# Shaping a nanobody against the mosquito protein AGAP007650-PA

The surface this nanobody covers on AGAP007650-PA, a mosquito protein, centres on a helix where glutamates sit beside a leucine and a tyrosine. Acidic loops and short stretches of strand surround it.

Target sequence: MVLKASDEGKMMESNGFHTVGIGSSARKALLSALEDKRLVVGLASAVRSLAANPELYNFCFLAPFDDHGESGSHMQEVLLEAFCLEHDIYIIRVDSADKLSRLVQSPVVASCALVRKLPPKMLRRMSSAFRRSESILIEHCELYWDEPHKPVIKLPEK

Starting nanobody: QVQLQESGGGLEQPGGSLRLSCATSGVTVPILFMGWYRQAPGKQRELVATFFSSGTTYYADFVEGRFTISRDNAKNTVYLQMNGLRPEDTAVYYCHARTSAPRRSDRESYWGQGTQVTVSS

Predicted complex (target, then binder):
Amino acid sequence: MVLKASDEGKMMESNGFHTVGIGSSARKALLSALEDKRLVVGLASAVRSLAANPELYNFCFLAPFDDHGESGSHMQEVLLEAFCLEHDIYIIRVDSADKLSRLVQSPVVASCALVRKLPPKMLRRMSSAFRRSESILIEHCELYWDEPHKPVIKLPEK
Amino acid sequence: QVQLQESGGGLEQPGGSLRLSCATSGVTVPILFMGWYRQAPGKQRELVATFFSSGTTYYADFVEGRFTISRDNAKNTVYLQMNGLRPEDTAVYYCHARTSAPRRSDRESYWGQGTQVTVSS
Repeated sequence: MVLKASDEGKMMESNGFHTVGIGSSARKALLSALEDKRLVVGLASAVRSLAANPELYNFCFLAPFDDHGESGSHMQEVLLEAFCLEHDIYIIRVDSADKLSRLVQSPVVASCALVRKLPPKMLRRMSSAFRRSESILIEHCELYWDEPHKPVIKLPEK
Repeated sequence: QVQLQESGGGLEQPGGSLRLSCATSGVTVPILFMGWYRQAPGKQRELVATFFSSGTTYYADFVEGRFTISRDNAKNTVYLQMNGLRPEDTAVYYCHARTSAPRRSDRESYWGQGTQVTVSS
């Protein structure tokens, strides 16, 4: 069954199909940010960037850790989430650090990618399709704001 | 104070139709979206349909094209037209709204008291 977006008379269907459509929007946001050099990749780097200039960022993509041992990375994840909540940065949970790493072209497995906002005049130059894809990400986060169990977005393989 | 009032629930036969309404009052800021959730006994609340101020609509997969969400141009009322009702649609349906604000942390969510929908032979 084909999902439909209901922007300007379009319709969106089901959470399962919405999640697939959200994965495409997440990919577009990550690839655009990579092209524009607006990504901070890696948990430690993201925590440092948020501690310094949290107002610059709008999305934090967070994948599950594939670390079987205790490490400082758990504490950094707690700090990251606290900074994002404090500063109105949308946390977008994704299903795989390997997929995230491939999309952002990271040479090591990264569980976090922090996205810097586009300046207003640069945003005006982006396509309407791009602006719609970012709006869908924001609407997704707001739609599930009250849900105790936040959705995990299934990223495309590439 | 923002209040949401649902109406239009009731008892129907399988294949029947109902139209739910949700009216708002006490709204002093714009609404980001309004929509419907449902909760059957012993189950968790689940999203049914949402209408965003942008015009985007959202439907859960189980709706399968049977329900249509719409908004009155007055912007204070949303409707859920429910066609092709099935016994598994039996639940309390809750209206839900989220307000708009420049900062995300200032946005608030509101819930109605619910309206019962029962579909039985």

Every structure and binding outcome here is computed, and none is measured. Residues are numbered sequentially along each chain, not by an antibody scheme, and belong to the binder unless marked as the target's.

At the start, F33, L47, T50, F52 and Y58 gather around target L143. In CDR2, S54 and T56 hydrogen-bond to target E139, and T57 pairs its backbone with that of target M12. In CDR3, R98 and R107 form salt bridges with target E142, while H96 and S109 hydrogen-bond to target D146. Each design is made from, and compared with, the best so far: the baseline.

1. Q: What happens with T to S at position 57 and Y to P at position 59, both in CDR2?
A: Predicted binding is reduced, so the starting design stays the baseline. Both positions lose hold of target M12, and the binder shifts. Proline lacks a backbone NH and restricts the chain, which may disturb the pairing with the target strand, though neither swap is tested alone.

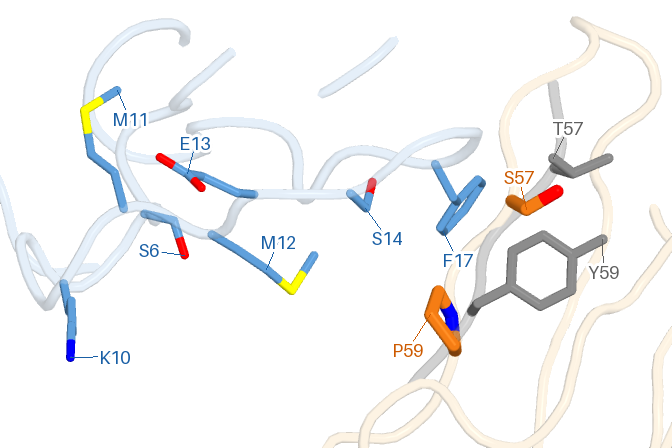
T to S at position 57 and Y to P at position 59, with old side chains gray, new ones orange, and target residues including K10 and M12 blue. In every panel, a dashed line is a polar contact in that particular model; only those that persist from model to model count as bonds in the text.

2. Q: How does CDR2 take S to R at position 54 and G to Y at position 55?
A: The pair is predicted to be severely damaging. In the baseline, S54 hydrogen-bonds to target E139 and G55 makes no lasting contact. The variant cannot be placed reliably, so its contacts are unknown. Arginine might seem to suit an acidic surface, but this turn may need small residues.

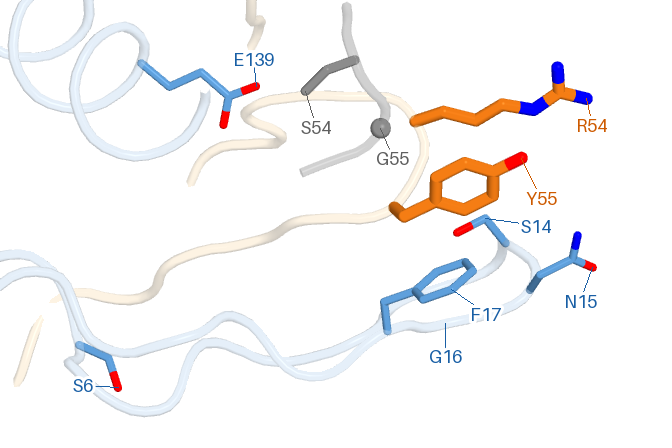
S to R at position 54 and G to Y at position 55, with target S14, F17 and E139.

3. Q: What about T to L at position 50 in CDR2, with S to V at position 109 in CDR3?
A: This design is predicted to bind far worse, and no dependable complex emerges. Leucine could crowd target L143, which T50 already touches, while valine lacks the hydroxyl that S109 offers target D146.

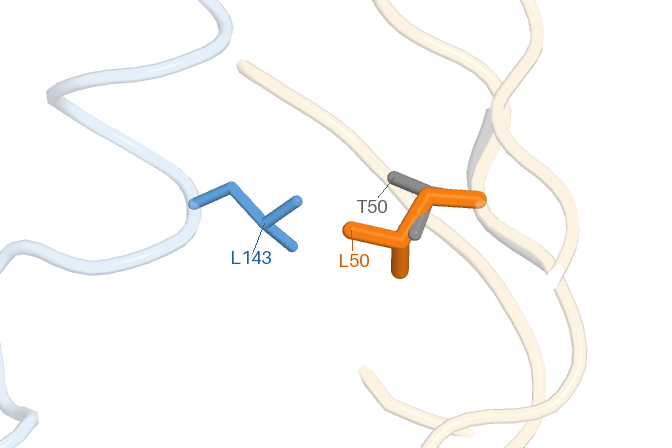
T to L at position 50, with target L143.

4. Q: What follows from H to Y at position 96 and S to Y at position 109, both in CDR3?
A: The swaps are predicted to diminish binding. Both original residues hydrogen-bond to target D146. Now Y96 only grazes target L143, while Y109 leans on target D146 and bonds to the backbone of target L143. The binder shifts, perhaps to fit the larger rings, and S105 lets go of target D88.

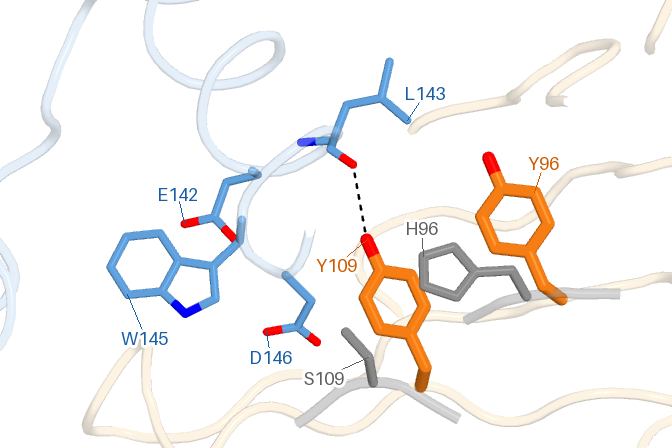
H to Y at position 96 and S to Y at position 109, with target L143 and D146.

5. Q: How do F to R at position 52 in CDR2 and R to L at position 98 in CDR3 fare?
A: Predicted binding is sharply reduced, with no trustworthy placement. The baseline's F52 lies against target E139 and L143, while R98 pairs with target E142 and touches target W145. Adding charge at a greasy contact while removing it from a salt bridge plausibly mismatches both sites.

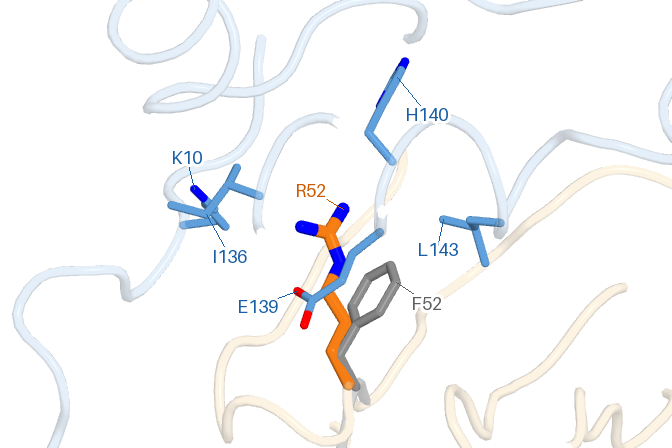
F to R at position 52, with target E139, H140 and L143.

6. Q: And F to Y at position 52, with S to L at position 109?
A: The design is predicted to bind much more weakly, and its position on the target is uncertain. Tyrosine's hydroxyl may fit poorly near target L143, but leucine also cannot keep the hydrogen bond to target D146. Either could be responsible.

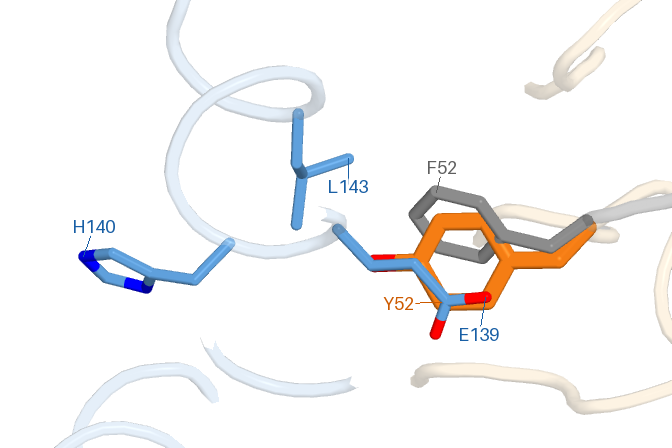
F to Y at position 52, with the variant laid onto the earlier design's pose beside target E139, H140 and L143.

7. Q: What comes of T to L at position 56 and Y to F at position 58 in CDR2?
A: The pair is predicted to be damaging. L56 rests against target M11, E13 and I136, and F58 against target G9, K10, M11 and L143. However, the hydrogen bonds from T56 to target E139 and from Y58 to target Y144 disappear. The new packing apparently does not compensate, even with an added salt bridge from R103 to target D88.

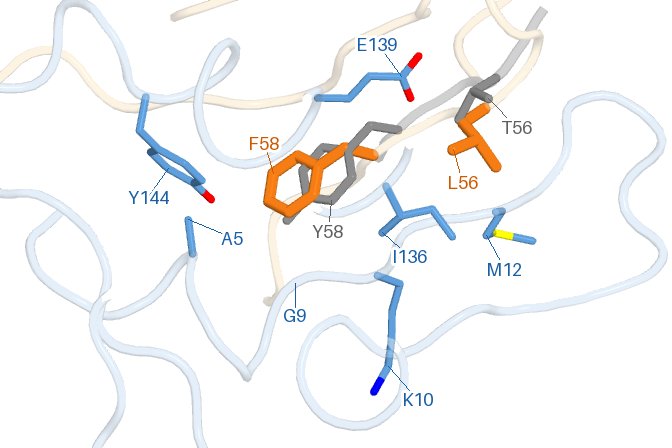
T to L at position 56 and Y to F at position 58, with target G9, K10, I136, E139 and Y144.

8. Q: What is the effect of Y to S at position 58 and R to K at position 98?
A: This design is predicted to bind worse, leaving the start as the baseline. S58 meets target F17 instead of target L143 and Y144. K98 keeps its charge but trades target E142 and W145 for a salt bridge with target D146. The binder shifts, suggesting that side-chain shape and reach help hold it in register.

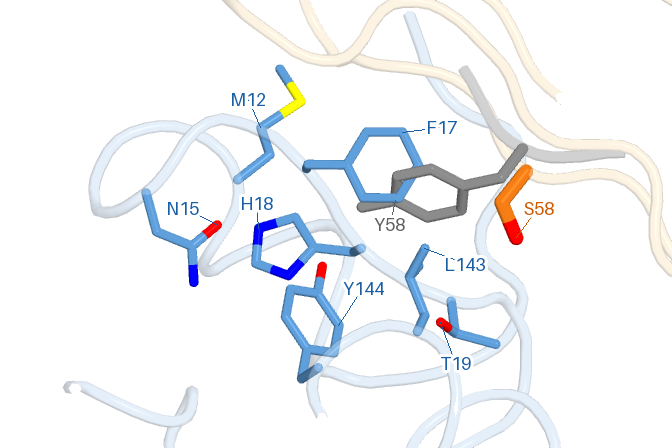
Y to S at position 58, with target F17, L143 and Y144.

9. Q: What happens with L to Y at position 32 in CDR1 and S to T at position 109?
A: Predicted binding is improved, and both swaps enter the baseline. Y32 lies against target E142, as leucine does. T109 keeps the hydrogen bond to target D146 and also presses against it, plausibly because threonine adds a methyl group while retaining a hydroxyl. Y37 and T56 gain packing with target E147 and E139 respectively, although S105 loses its bonds to target D88. Neither swap can claim the gain alone.

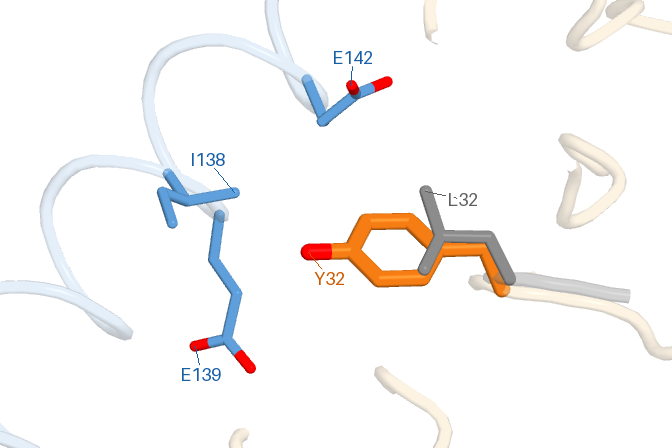
L to Y at position 32, with target I138, E139 and E142.

10. Q: How about Y to W at position 58, with R to P at position 104 in CDR3?
A: Together they are predicted to boost binding, and both are carried forward. W58 gives up tyrosine's hydrogen bonds to target Y144 and the backbone of target E8, but spans target K10 as well as G9, M11 and L143. P104 loses arginine's hydrogen bonds to target D88 yet stays nestled against target D88, Y90 and W145, and S105 bonds to that aspartate again. A broader ring and a stiffer loop may each contribute.

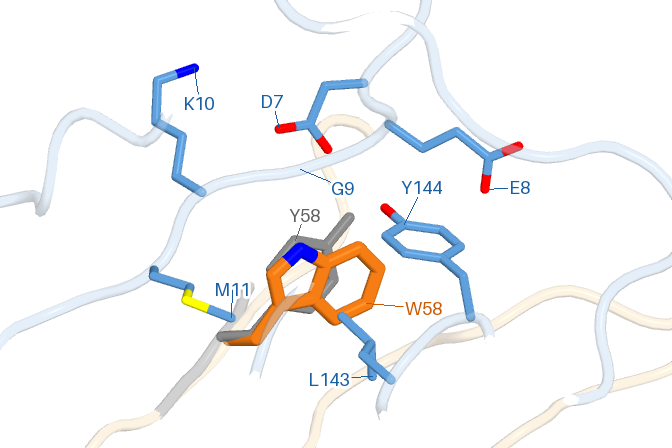
Y to W at position 58, with target G9, K10, M11, L143 and Y144.

11. Q: What do W to Q at position 58 and R to M at position 98 do?
A: They are predicted to diminish binding greatly. Q58 leaves the target strand and only brushes residues such as target E139 and L143. Uncharged M98 cannot keep the salt bridge to target E142, and the binder shifts. Losing both the ring and the charge probably explains the drop.

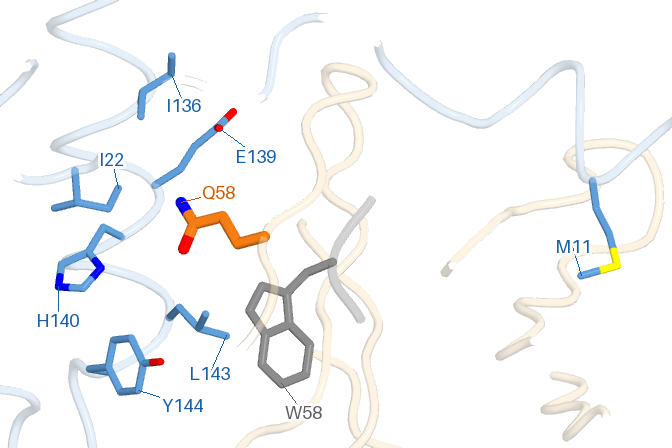
W to Q at position 58, with target M11, E139 and L143.

12. Q: What about W to L at position 58 and R to N at position 107 in CDR3?
A: The design is predicted to bind far more weakly. In a shifted pose, L58 makes only glancing contact with target H18, T19 and L143, suggesting that greasiness cannot replace tryptophan's flat face. N107 offers target E142 a hydrogen bond in place of arginine's salt bridge and packing.

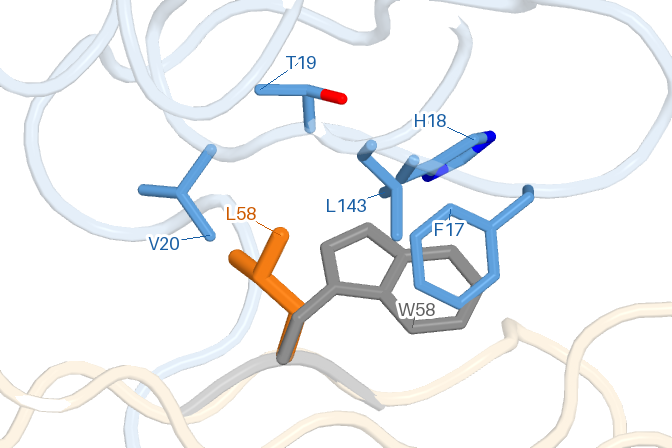
W to L at position 58, with the old binder laid onto the new pose beside target H18, T19 and L143.

13. Q: How does CDR2 respond to F to H at position 52 and Y to F at position 59?
A: Predicted binding is greatly reduced. The smaller, more polar H52 keeps target E139 but loses target M11 and L143. F59 loses tyrosine's contact with target M12 and its backbone bond to target K10. T56 and D61 lose contacts too, so the whole edge along the target strand appears to loosen.

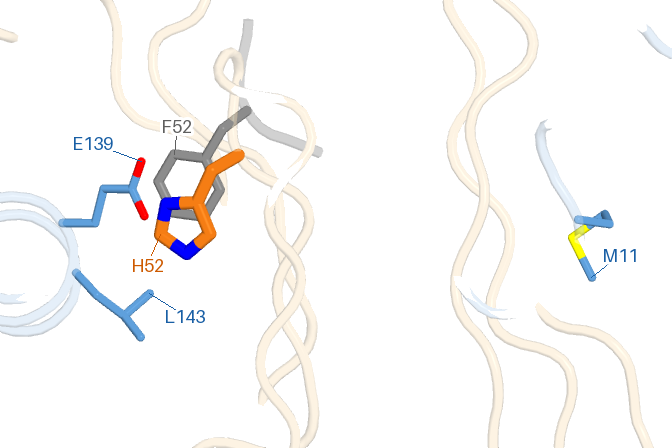
F to H at position 52, with target M11, E139 and L143.

14. Q: What results from Y to R at position 32 and F to K at position 52?
A: The pair is predicted to be highly damaging. The binder sits in a different pose. R32 skims target D146 instead of resting on target E139 and E142. K52 abandons target M11, E139 and L143 for target D88 and W145 and a salt bridge with target E142. Complementary charge seems a poor substitute for the original fit.

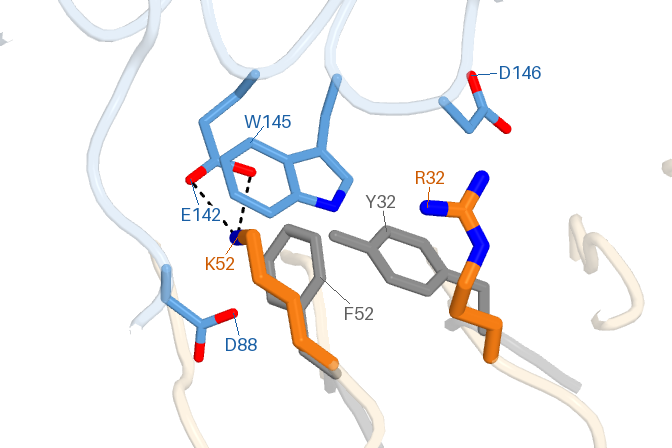
Y to R at position 32 and F to K at position 52, with the old binder laid onto the new pose beside target D88, E142, W145 and D146.

15. Q: And T to I at position 57, with T to S at position 109?
A: Predicted binding is essentially unchanged, and the baseline stays. S109 keeps the hydrogen bond to target D146. I57 loses the backbone pairing with target M12 and lightly meets target V2 and L3 as the binder shifts. New contacts, including Q44 with target H149 and W58 with target I22, may offset the losses.

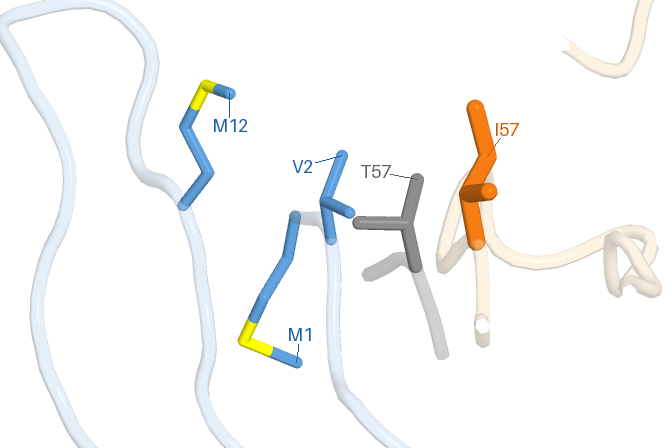
T to I at position 57, with target M1, V2 and M12.

16. Q: How do Y to N at position 32 and P to L at position 104 fare?
A: They are predicted to be tolerated, with no clear gain, and are not kept. N32 hydrogen-bonds to target E142 in place of tyrosine's packing. L104 covers target D88, Y90 and W145 as proline does, adding a backbone bond to the aspartate. Both positions seem able to engage their partners in more than one way.

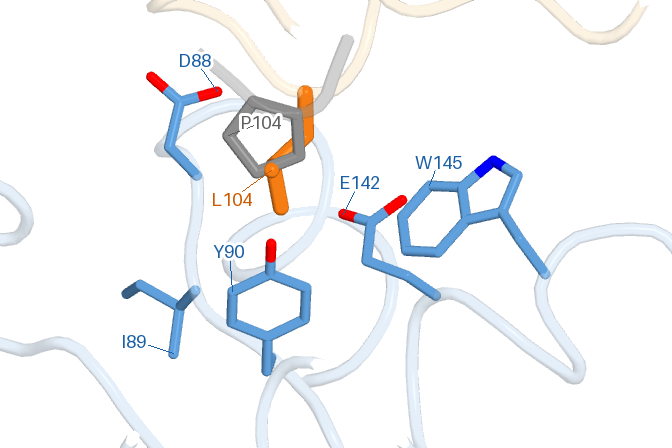
P to L at position 104, with target D88, Y90 and W145.

The best overall is design 10, predicted to bind far more tightly than the start, with a confidently modelled interface. It carries L to Y at position 32, Y to W at position 58, R to P at position 104 and S to T at position 109.

Final sequence: QVQLQESGGGLEQPGGSLRLSCATSGVTVPIYFMGWYRQAPGKQRELVATFFSSGTTWYADFVEGRFTISRDNAKNTVYLQMNGLRPEDTAVYYCHARTSAPRPSDRETYWGQGTQVTVSS

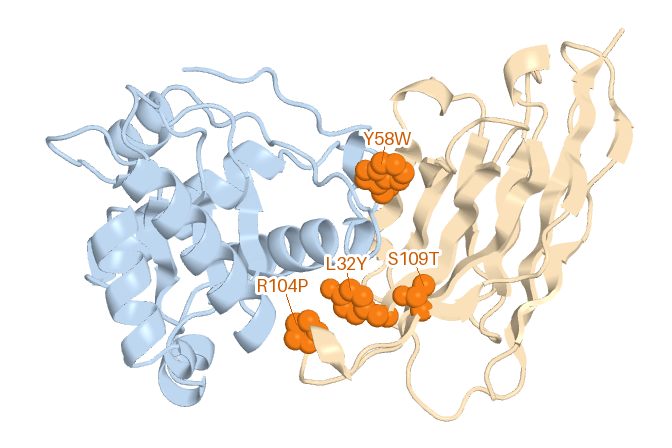
The whole final complex, with the target pale blue, the binder pale orange and side chains that differ from the start as orange spheres.

What does this target want? Swaps come in pairs here, so lessons about single positions are inferences. The predictions favor a largely nonpolar cradle for target L143, built from F33, L47, T50, F52 and W58. Phenylalanine is preferred at 52, and a large aromatic able to donate a hydrogen bond at 58. Alongside, the backbones of T57, Y59 and D61 pair with target M12, K10 and E8.

Around that core, the predictions favor well-placed partners for the target's acids: arginines at 98 and 107 for target E142, small hydroxyl residues at 54 and 56 for target E139, and serine or threonine at 109 for target D146. Y37 and R45 meet target E147, while R103 and S105 meet target D88. Positions 32, 57 and 104 allow some variety.

The predictions argue against bulky residues at 54 to 56, proline at 59, and losing the ring at 58, the small hydroxyl side chain at 109 or either arginine facing target E142. Acidic as this surface is, they also disfavor trading the aromatic contact at 52 for positive charge.